A nanobody interface with a Bacteroidia endonuclease domain-containing protein

The surface covered by the binder was largely helical, with hydrophobic side chains lying among charged and polar ones. It belonged to an endonuclease domain-containing protein from Bacteroidia, and the binder was a nanobody of 122 residues. Every structure and effect described here was computed, and none was measured.

Target sequence: MKYSEIKARASELRKNQTPSEKLLWQNLRKHKLIGKKFLRQHPIVYESRGNEHFFFVPDFYCAQVKLAVELDGKIHEKTIERDTHRDSILNSMGIRIVRINNEELMDMDSVLKRIELALKQ

Starting nanobody sequence: QVQLQESGGGSVQPGGSLTLSCAASGYTSDDWYVGWFRQAPGKENEGVAAIFTEDGSATYADSVKGRFTISRDNAKDTVYLRMNSLKPEDTAIYYCASVDLTLPRPRSFHYWGQGTQVTVSS

Predicted complex (target, then binder):
């Protein structure tokens, strides 16, 4: 994907925030969780081949500690498998991913404690 | 002042069905996160199902998937929990809870109902 297309896609994702993203964002925005800054839908390029870029767009990202947070909503279709190649590259870049199922949002205190523990590693 | 009132609880035999209602008063928006929680004797409170009233998207605990359905009627400020194929382990006090997503800190559910008893026994 071209860099301009990545920028346009990230902007669209930020504009079309889901209710679950909104709920978690209200708890992370403005440095609310132990003073750390999170960005919404911040594209991270993990591989480039010429002017073709492969990128990861986590729901939330803390650059200070390279921590990404993803909300995994229910999908009506067959299982979407994680790209283990992408995850291996991200891990080699020092980027850690915390995945939160939408059903876990019923206990936000537990979710925030999990993220906080990861931020402190 | 937001108040939540559950109704629809009762006793049924295994395999039976019940529908719980959570009627809210005092909502000033339609942007709420509403959940059903349950507490069985001697057990901790657990989340059962939740719905975002804005778009109707719903989530379920694994133990109730395929058997329970949460829905909303925003014109009545009411959320429903349809419970099918009930089992004895579903016996609990069921609580409705909500949080206003327009508030700056929707960390925990701010409003809770009084609870309604569901008993599933042969």
């Amino acid at each position: 994907m071209k860099y301009s297309e990545i920028k346009a896609r990230a902007s669209e994702l930020r504009k079309n925030q889901t209710p679950s993203e909104k709920l978690l964002w209200q708890n992370l925005r403005k440095h609310k969780l132990i003073g750390k800054k999170f960005l919404r839908q911040h594209p991270i390029v993990y591989e480039s081949r010429g002017n073709e870029h492969f990128f990861f767009v986590p729901d939330f990202y803390c650059a200070q500690v390279k921590l990404a947070v993803e909300l995994d909503g229910k999908i009506h279709e067959k299982t979407i498998e994680r790209d283990t190649h992408r995850d291996s590259i991200l891990n080699s870049m020092g980027i850690r991913i915390v995945r939160i199922n939408n059903e876990e949002l019923m206990d936000m205190d537990s979710v925030l404690k999990r993220i906080e523990l990861a931020l402190k590693q | 002042q937001v108040q939540l009132q559950e109704s629809g609880g009762g006793s049924v035999q295994p395999g039976g069905s019940l529908t719980l209602s959570c009627a809210a008063s005092g909502y000033t928006s339609d942007d709420w996160y509403v959940g059903w929680f349950r507490q069985a004797p001697g057990k901790e409170n657990e989340g059962v199902a939740a719905i975002f009233t804005e778009d109707g998207s719903a989530t379920y605990a694994d133990s109730v998937k395929g058997r329970f359905t949460i829905s909303r009627d925003n014109a009545k400020d009411t959320v429903y929990l349809r419970m099918n194929s009930l089992k004895p382990e579903d016996t609990a006090i069921y609580y409705c809870a909500s949080v206003d997503l327009t508030l700056p800190r929707p960390r925990s559910f701010h409003y809770w109902g009084q609870g309604t008893q569901v008993t599933v026994s042969s």

Numbering runs sequentially along each chain and follows no antibody scheme. All edits were made in the binder, and each mutant was compared with its parent, the best design up to that point.

With Phe109→Leu introduced, predicted binding weakened greatly. This CDR3 phenylalanine had rested against the target's Met106, and the mutant could not be placed on the target with confidence. Methionine sits well against aromatic rings, so the smaller leucine may have kept the hydrophobicity while losing the fit.

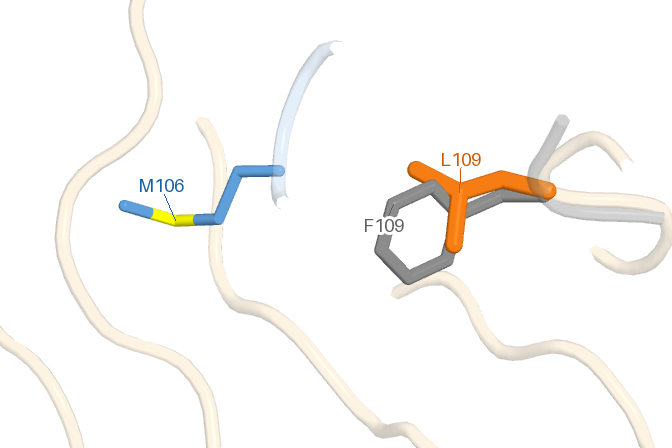
Phe109→Leu, laid onto the parent's pose beside target Met106, with the old side chain gray, the new one orange and target residues blue. Throughout, dashed lines are the polar contacts of just the one model drawn; the text follows the consensus of the predictions, so the two can differ.

The Asp31→Leu/Asp55→Arg/Leu103→Met mutant was predicted to engage the target far less strongly than the parent. Asp31 in CDR1 had formed a salt bridge with target Lys22, Asp55 in CDR2 had lain against target Pro19, and Leu103 in CDR3 had only grazed target Gln26. No reliable complex emerged. Removing two negative charges and adding a positive one near a lysine was a plausible cause, although no edit was tested alone.

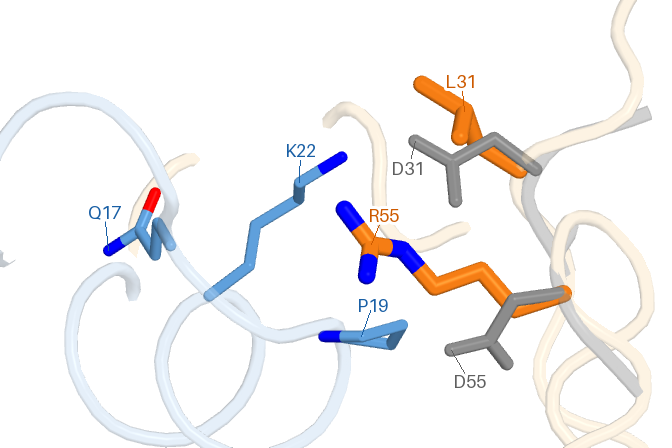
Asp55→Arg and Asp31→Leu on the parent's pose, with target Gln17, Pro19 and Lys22.

Against the target, Asp31→Glu/Tyr33→His/Arg107→Thr performed far worse than the parent in the prediction. Tyr33 in CDR1 had covered the target's Leu23, Leu105 and Met106 and hydrogen-bonded to the Met106 backbone. Arg107 in CDR3 had paired with target Asp109 while lying along Leu112. Glutamate kept the charge at position 31, but histidine offered less hydrophobic surface and threonine could not form a salt bridge. Either loss might explain why the binding mode became uncertain.

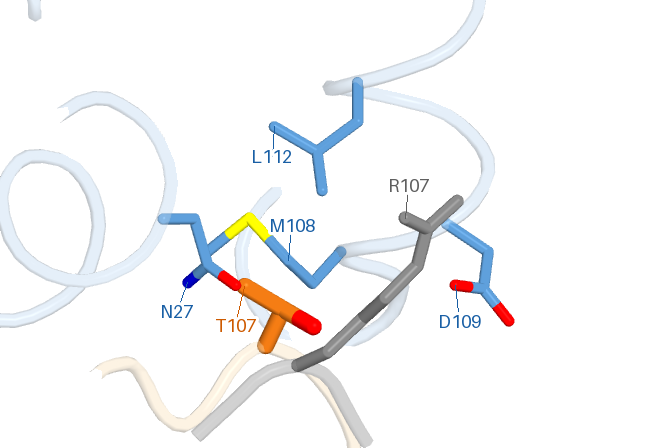
Arg107→Thr on the parent's pose, with target Asn27, Met108, Asp109 and Leu112.

Asp30→Ser/Ser57→Glu/Ala58→Thr/His110→Asp likely made the nanobody a much looser binder, according to the modelling. None of these residues, spread over all three CDRs, had touched the target consistently, yet the mutant had no dependable placement. The contacts did not explain this result.

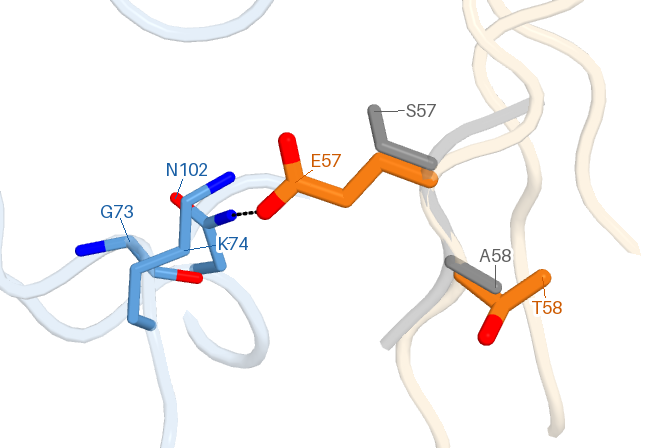
Ser57→Glu and Ala58→Thr, with target Gly73, Lys74 and Asn102.

What Asp31→Ser/Phe52→Tyr/Asp55→Phe/Leu103→Tyr did to predicted binding was reduce it sharply. Phe52 in CDR2 had nestled against the target's Pro19, Ser20 and Leu23, where an added hydroxyl might have been hard to accommodate. Serine also gave up the charge that had paired with target Lys22, and two new rings replaced residues beside target Pro19 and Gln26. With no trustworthy complex, these effects could not be separated.

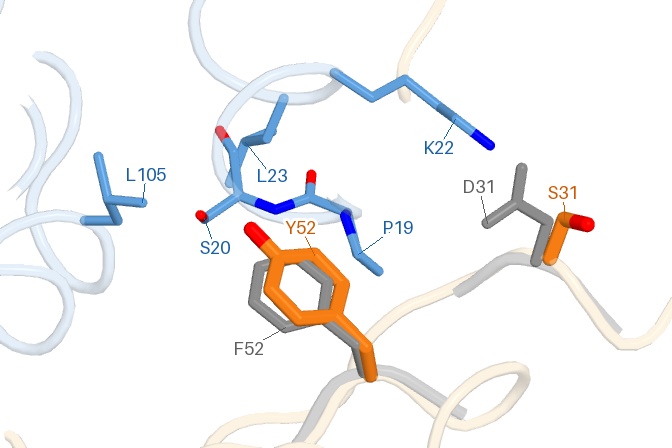
Phe52→Tyr and Asp31→Ser on the parent's pose, with target Pro19, Ser20, Lys22 and Leu23.

When Phe52→Arg/Asp55→Ile/Pro106→His/Arg107→Trp was introduced, computed binding fell steeply. Pro106 in CDR3 had sat against target Leu23 and Gln26, so both it and Phe52 had presented nonpolar surface to the same leucine. Both became polar, while tryptophan removed the charge facing target Asp109 and isoleucine altered the contact with Pro19. Any of these changes could have left the complex unresolved.

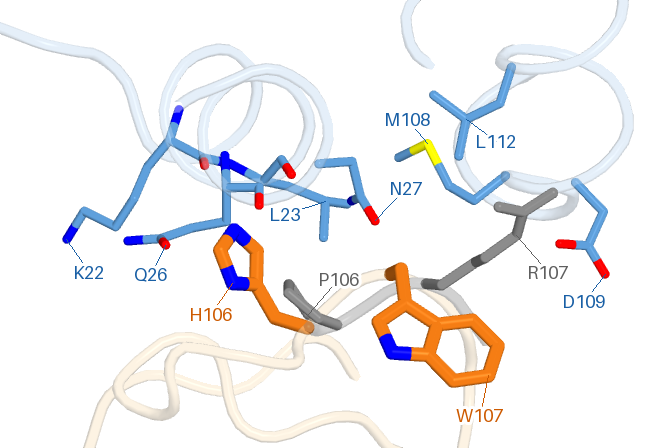
Arg107→Trp and Pro106→His on the parent's pose, with target Leu23, Gln26, Asp109 and Leu112.

The Ala50→Arg/Phe52→Ser/Pro104→Asn/Arg107→Trp mutant was expected to engage the target much less strongly than the parent. Ala50 in CDR2 had abutted target Met106, and the backbone of Pro104 in CDR3 had hydrogen-bonded to target Lys32. The mutant found no convincing orientation. A long, charged residue beside the methionine seemed a poor match, but the ring at 52 and the charge at 107 were lost at the same time.

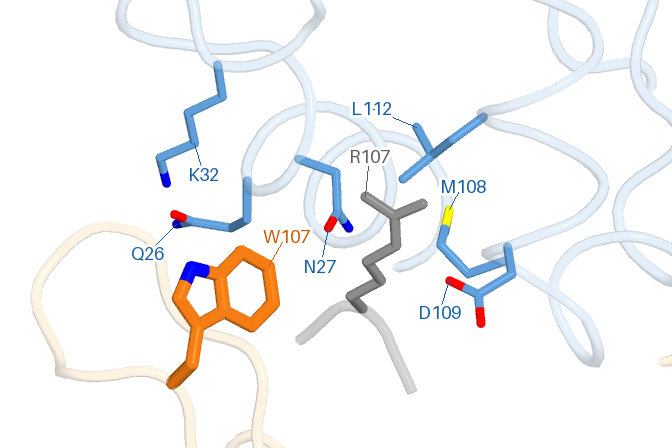
Arg107→Trp on the parent's pose, with target Asn27, Met108, Asp109 and Leu112.

Pro104→Met performed worse than the parent in the prediction, and its placement was uncertain. The proline's bond to target Lys32 had come from the backbone, which methionine could in principle also supply. The longer side chain may have disturbed this part of the loop, but the contacts gave no direct answer.

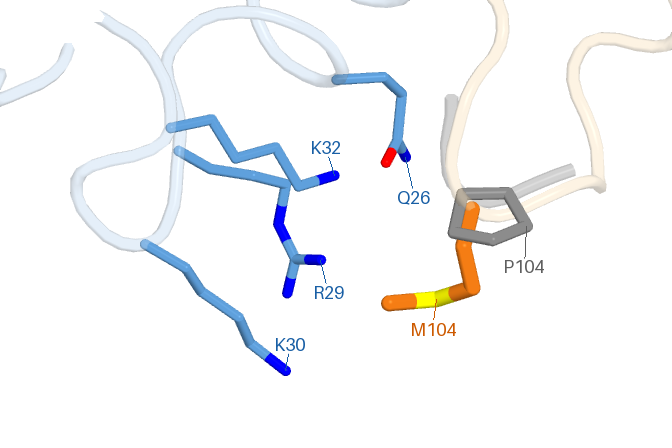
Pro104→Met, with target Gln26, Arg29, Lys30 and Lys32.

By the modelling, Asp55→Arg/Leu101→Ala/Pro106→Val/Phe109→Glu likely produced a far looser binder. Leu101 in CDR3 had joined Pro106 in covering target Leu23, and alanine would have shortened that reach. Glutamate put a charge where a ring had met target Met106, and arginine again replaced the aspartate beside Pro19. No firm binding mode remained, perhaps because both hydrophobic contacts were eroded together.

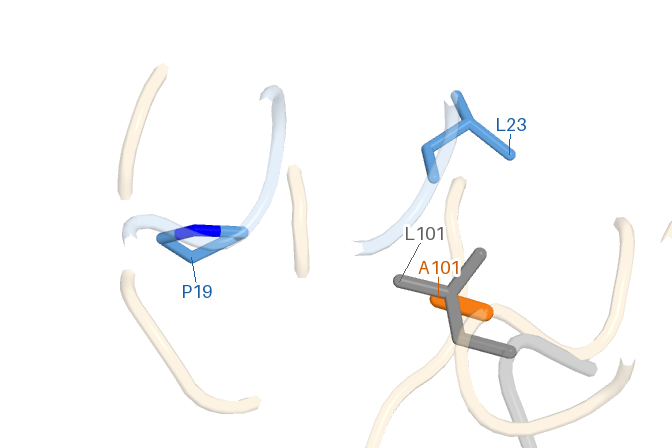
Leu101→Ala on the parent's pose, with target Pro19 and Leu23.

The effect of Asp31→Ser/Phe52→Tyr/Leu101→Trp/Pro106→Phe on predicted binding was a large reduction. Three residues that had surrounded target Leu23 all grew, and the partner for target Lys22 was removed. Crowding was a reasonable explanation for the lack of a credible complex, though the lost salt bridge could also have contributed.

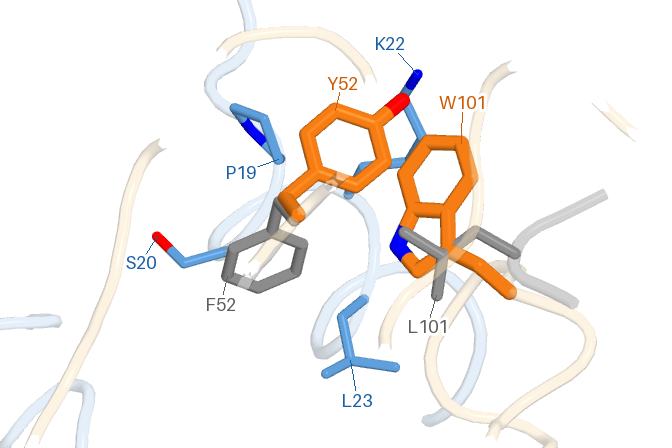
Phe52→Tyr and Leu101→Trp on the parent's pose, with target Pro19, Ser20, Lys22 and Leu23.

With Thr59→Lys in the binder, predicted binding became much weaker. This CDR2 threonine had lain against the target's Asn102 and Glu103. A lysine might have been expected to pair with the glutamate, but the mutant could not be positioned reliably. The site may have been too confined for a long side chain, and the binder's framework Lys65 already supplied a salt bridge to Glu103.

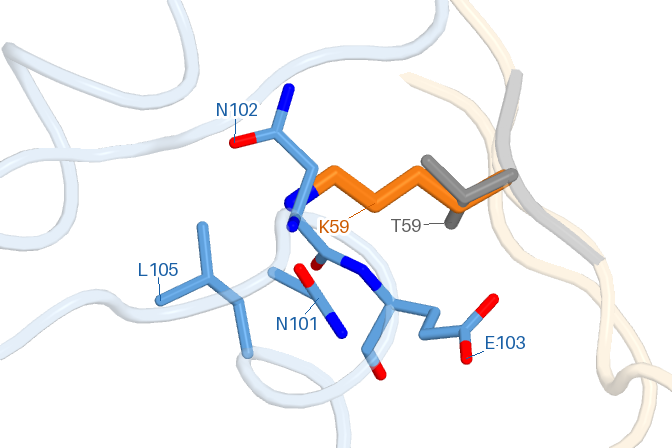
Thr59→Lys on the parent's pose, with target Asn101, Asn102, Glu103 and Leu105.

The Ala50→Leu mutant was computed to engage the target far less strongly than the parent. The alanine's contact with target Met106 gave way to an ill-defined complex. Because leucine is nonpolar, this single edit suggested a shortage of room, which would also fit the earlier arginine mutant.

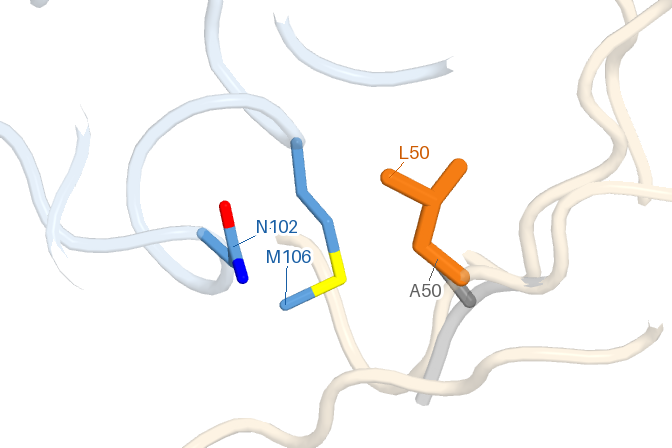
Ala50→Leu, with target Asn102 and Met106.

Against the target, Thr59→Ser performed better than the parent in the prediction. Serine lay against target Asn102 and Glu103 just as threonine had, so these contacts did not explain the gain, although a small hydroxyl-bearing residue appeared to suit the site. This mutant became the parent.

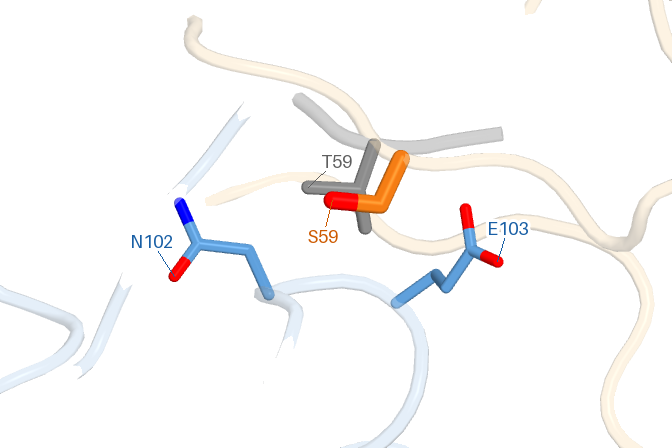
Thr59→Ser, with target Asn102 and Glu103.

Ser59→Thr/Thr102→Asn/Pro104→Ser/Pro106→Ile likely made a tighter binder than the new parent, according to the modelling. Position 59 returned to threonine with the same neighbours. In CDR3, Thr102 had made no lasting contact, whereas the binder's new Asn102 hydrogen-bonded to target Lys22. Pro104 had only brushed target Gln26 in this parent, and serine recovered the backbone bond to Lys32. Ile106 kept the proline's backbone bond to target Asn27 and added contact with Leu23 and Gln26.

Elsewhere, the binder's Leu101 reached target Lys22, and its Arg107 gained a hydrogen bond between its backbone and that of target Asp109. Replacing two prolines may have let the loop settle more closely, but no single edit could be credited. All four were carried forward.

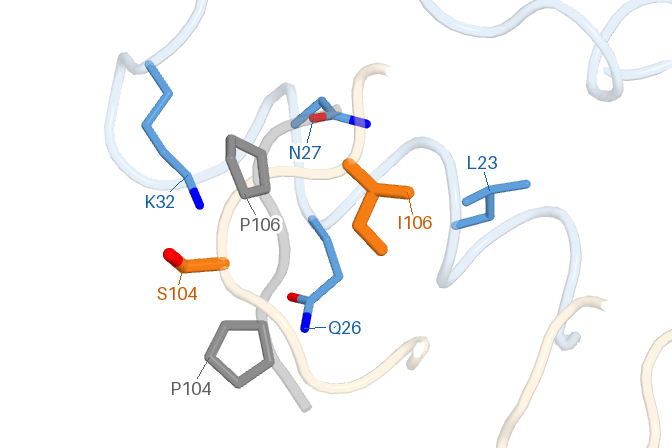
Pro106→Ile and Pro104→Ser, with target Leu23, Gln26, Asn27 and Lys32.

What Tyr33→Phe/Ser57→Glu/His110→Gln did to predicted binding was improve it. Phe33 still covered target Leu23, Leu105 and Met106 but lost the hydrogen bond to the Met106 backbone, suggesting that the hydrophobic ring mattered more than the hydroxyl. Glu57 reached target Asn102 with a hydrogen bond that serine had not made, while position 110 stayed without steady contact. The binder's Thr59 gained a bond to the backbone of target Glu103, and its Leu101 lost a backbone bond to target Gln26. Ser57→Glu had also appeared in a much poorer mutant, so its value could not be separated from its context. All three edits were kept.

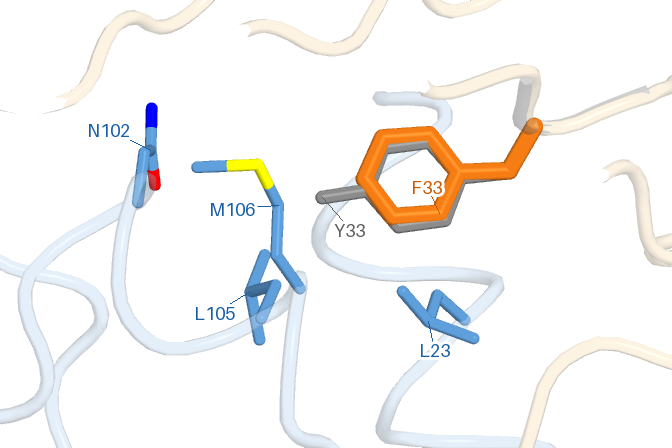
Tyr33→Phe, with target Leu23, Asn102, Leu105 and Met106.

This last mutant was the best design overall. It was predicted to bind far better than the starting nanobody, with moderate confidence in its interface.

Final nanobody sequence: QVQLQESGGGSVQPGGSLTLSCAASGYTSDDWFVGWFRQAPGKENEGVAAIFTEDGEATYADSVKGRFTISRDNAKDTVYLRMNSLKPEDTAIYYCASVDLNLSRIRSFQYWGQGTQVTVSS

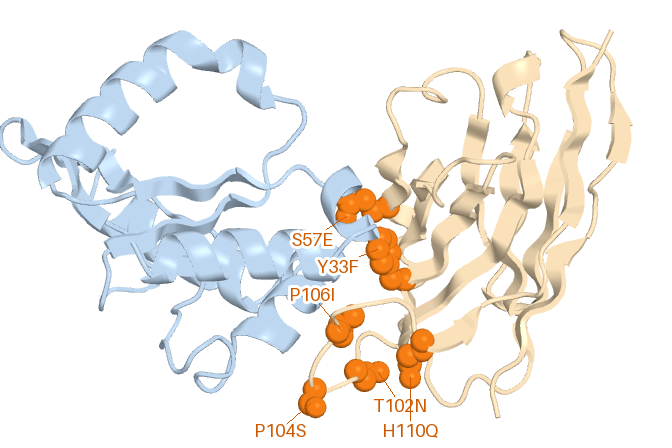
The whole final complex, with the target pale blue, the binder pale orange and side chains that differ from the start as orange spheres.

Taken together, the predictions favored closely fitted nonpolar cover for the target's Leu23, Leu105 and Met106, supplied by the binder's Phe33, Phe52, Leu101, Ile106 and Phe109 and by a small Ala50. Around this core they favored Asp31 opposite target Lys22, Lys65 opposite Glu103, and Arg107 opposite Asp109 and Glu116. The best design added hydrogen-bonding side chains at binder positions 57 and 102, kept a small hydroxyl-bearing residue at 59, and used its CDR3 backbone to meet target Gln26, Asn27 and Lys32. Single edits argued against leucine at 50 or 109, lysine at 59 and methionine at 104. Less directly, since the evidence came from combined edits, the predictions disfavored charge or extra aromatic bulk in the hydrophobic core and the loss of the salt bridges around it.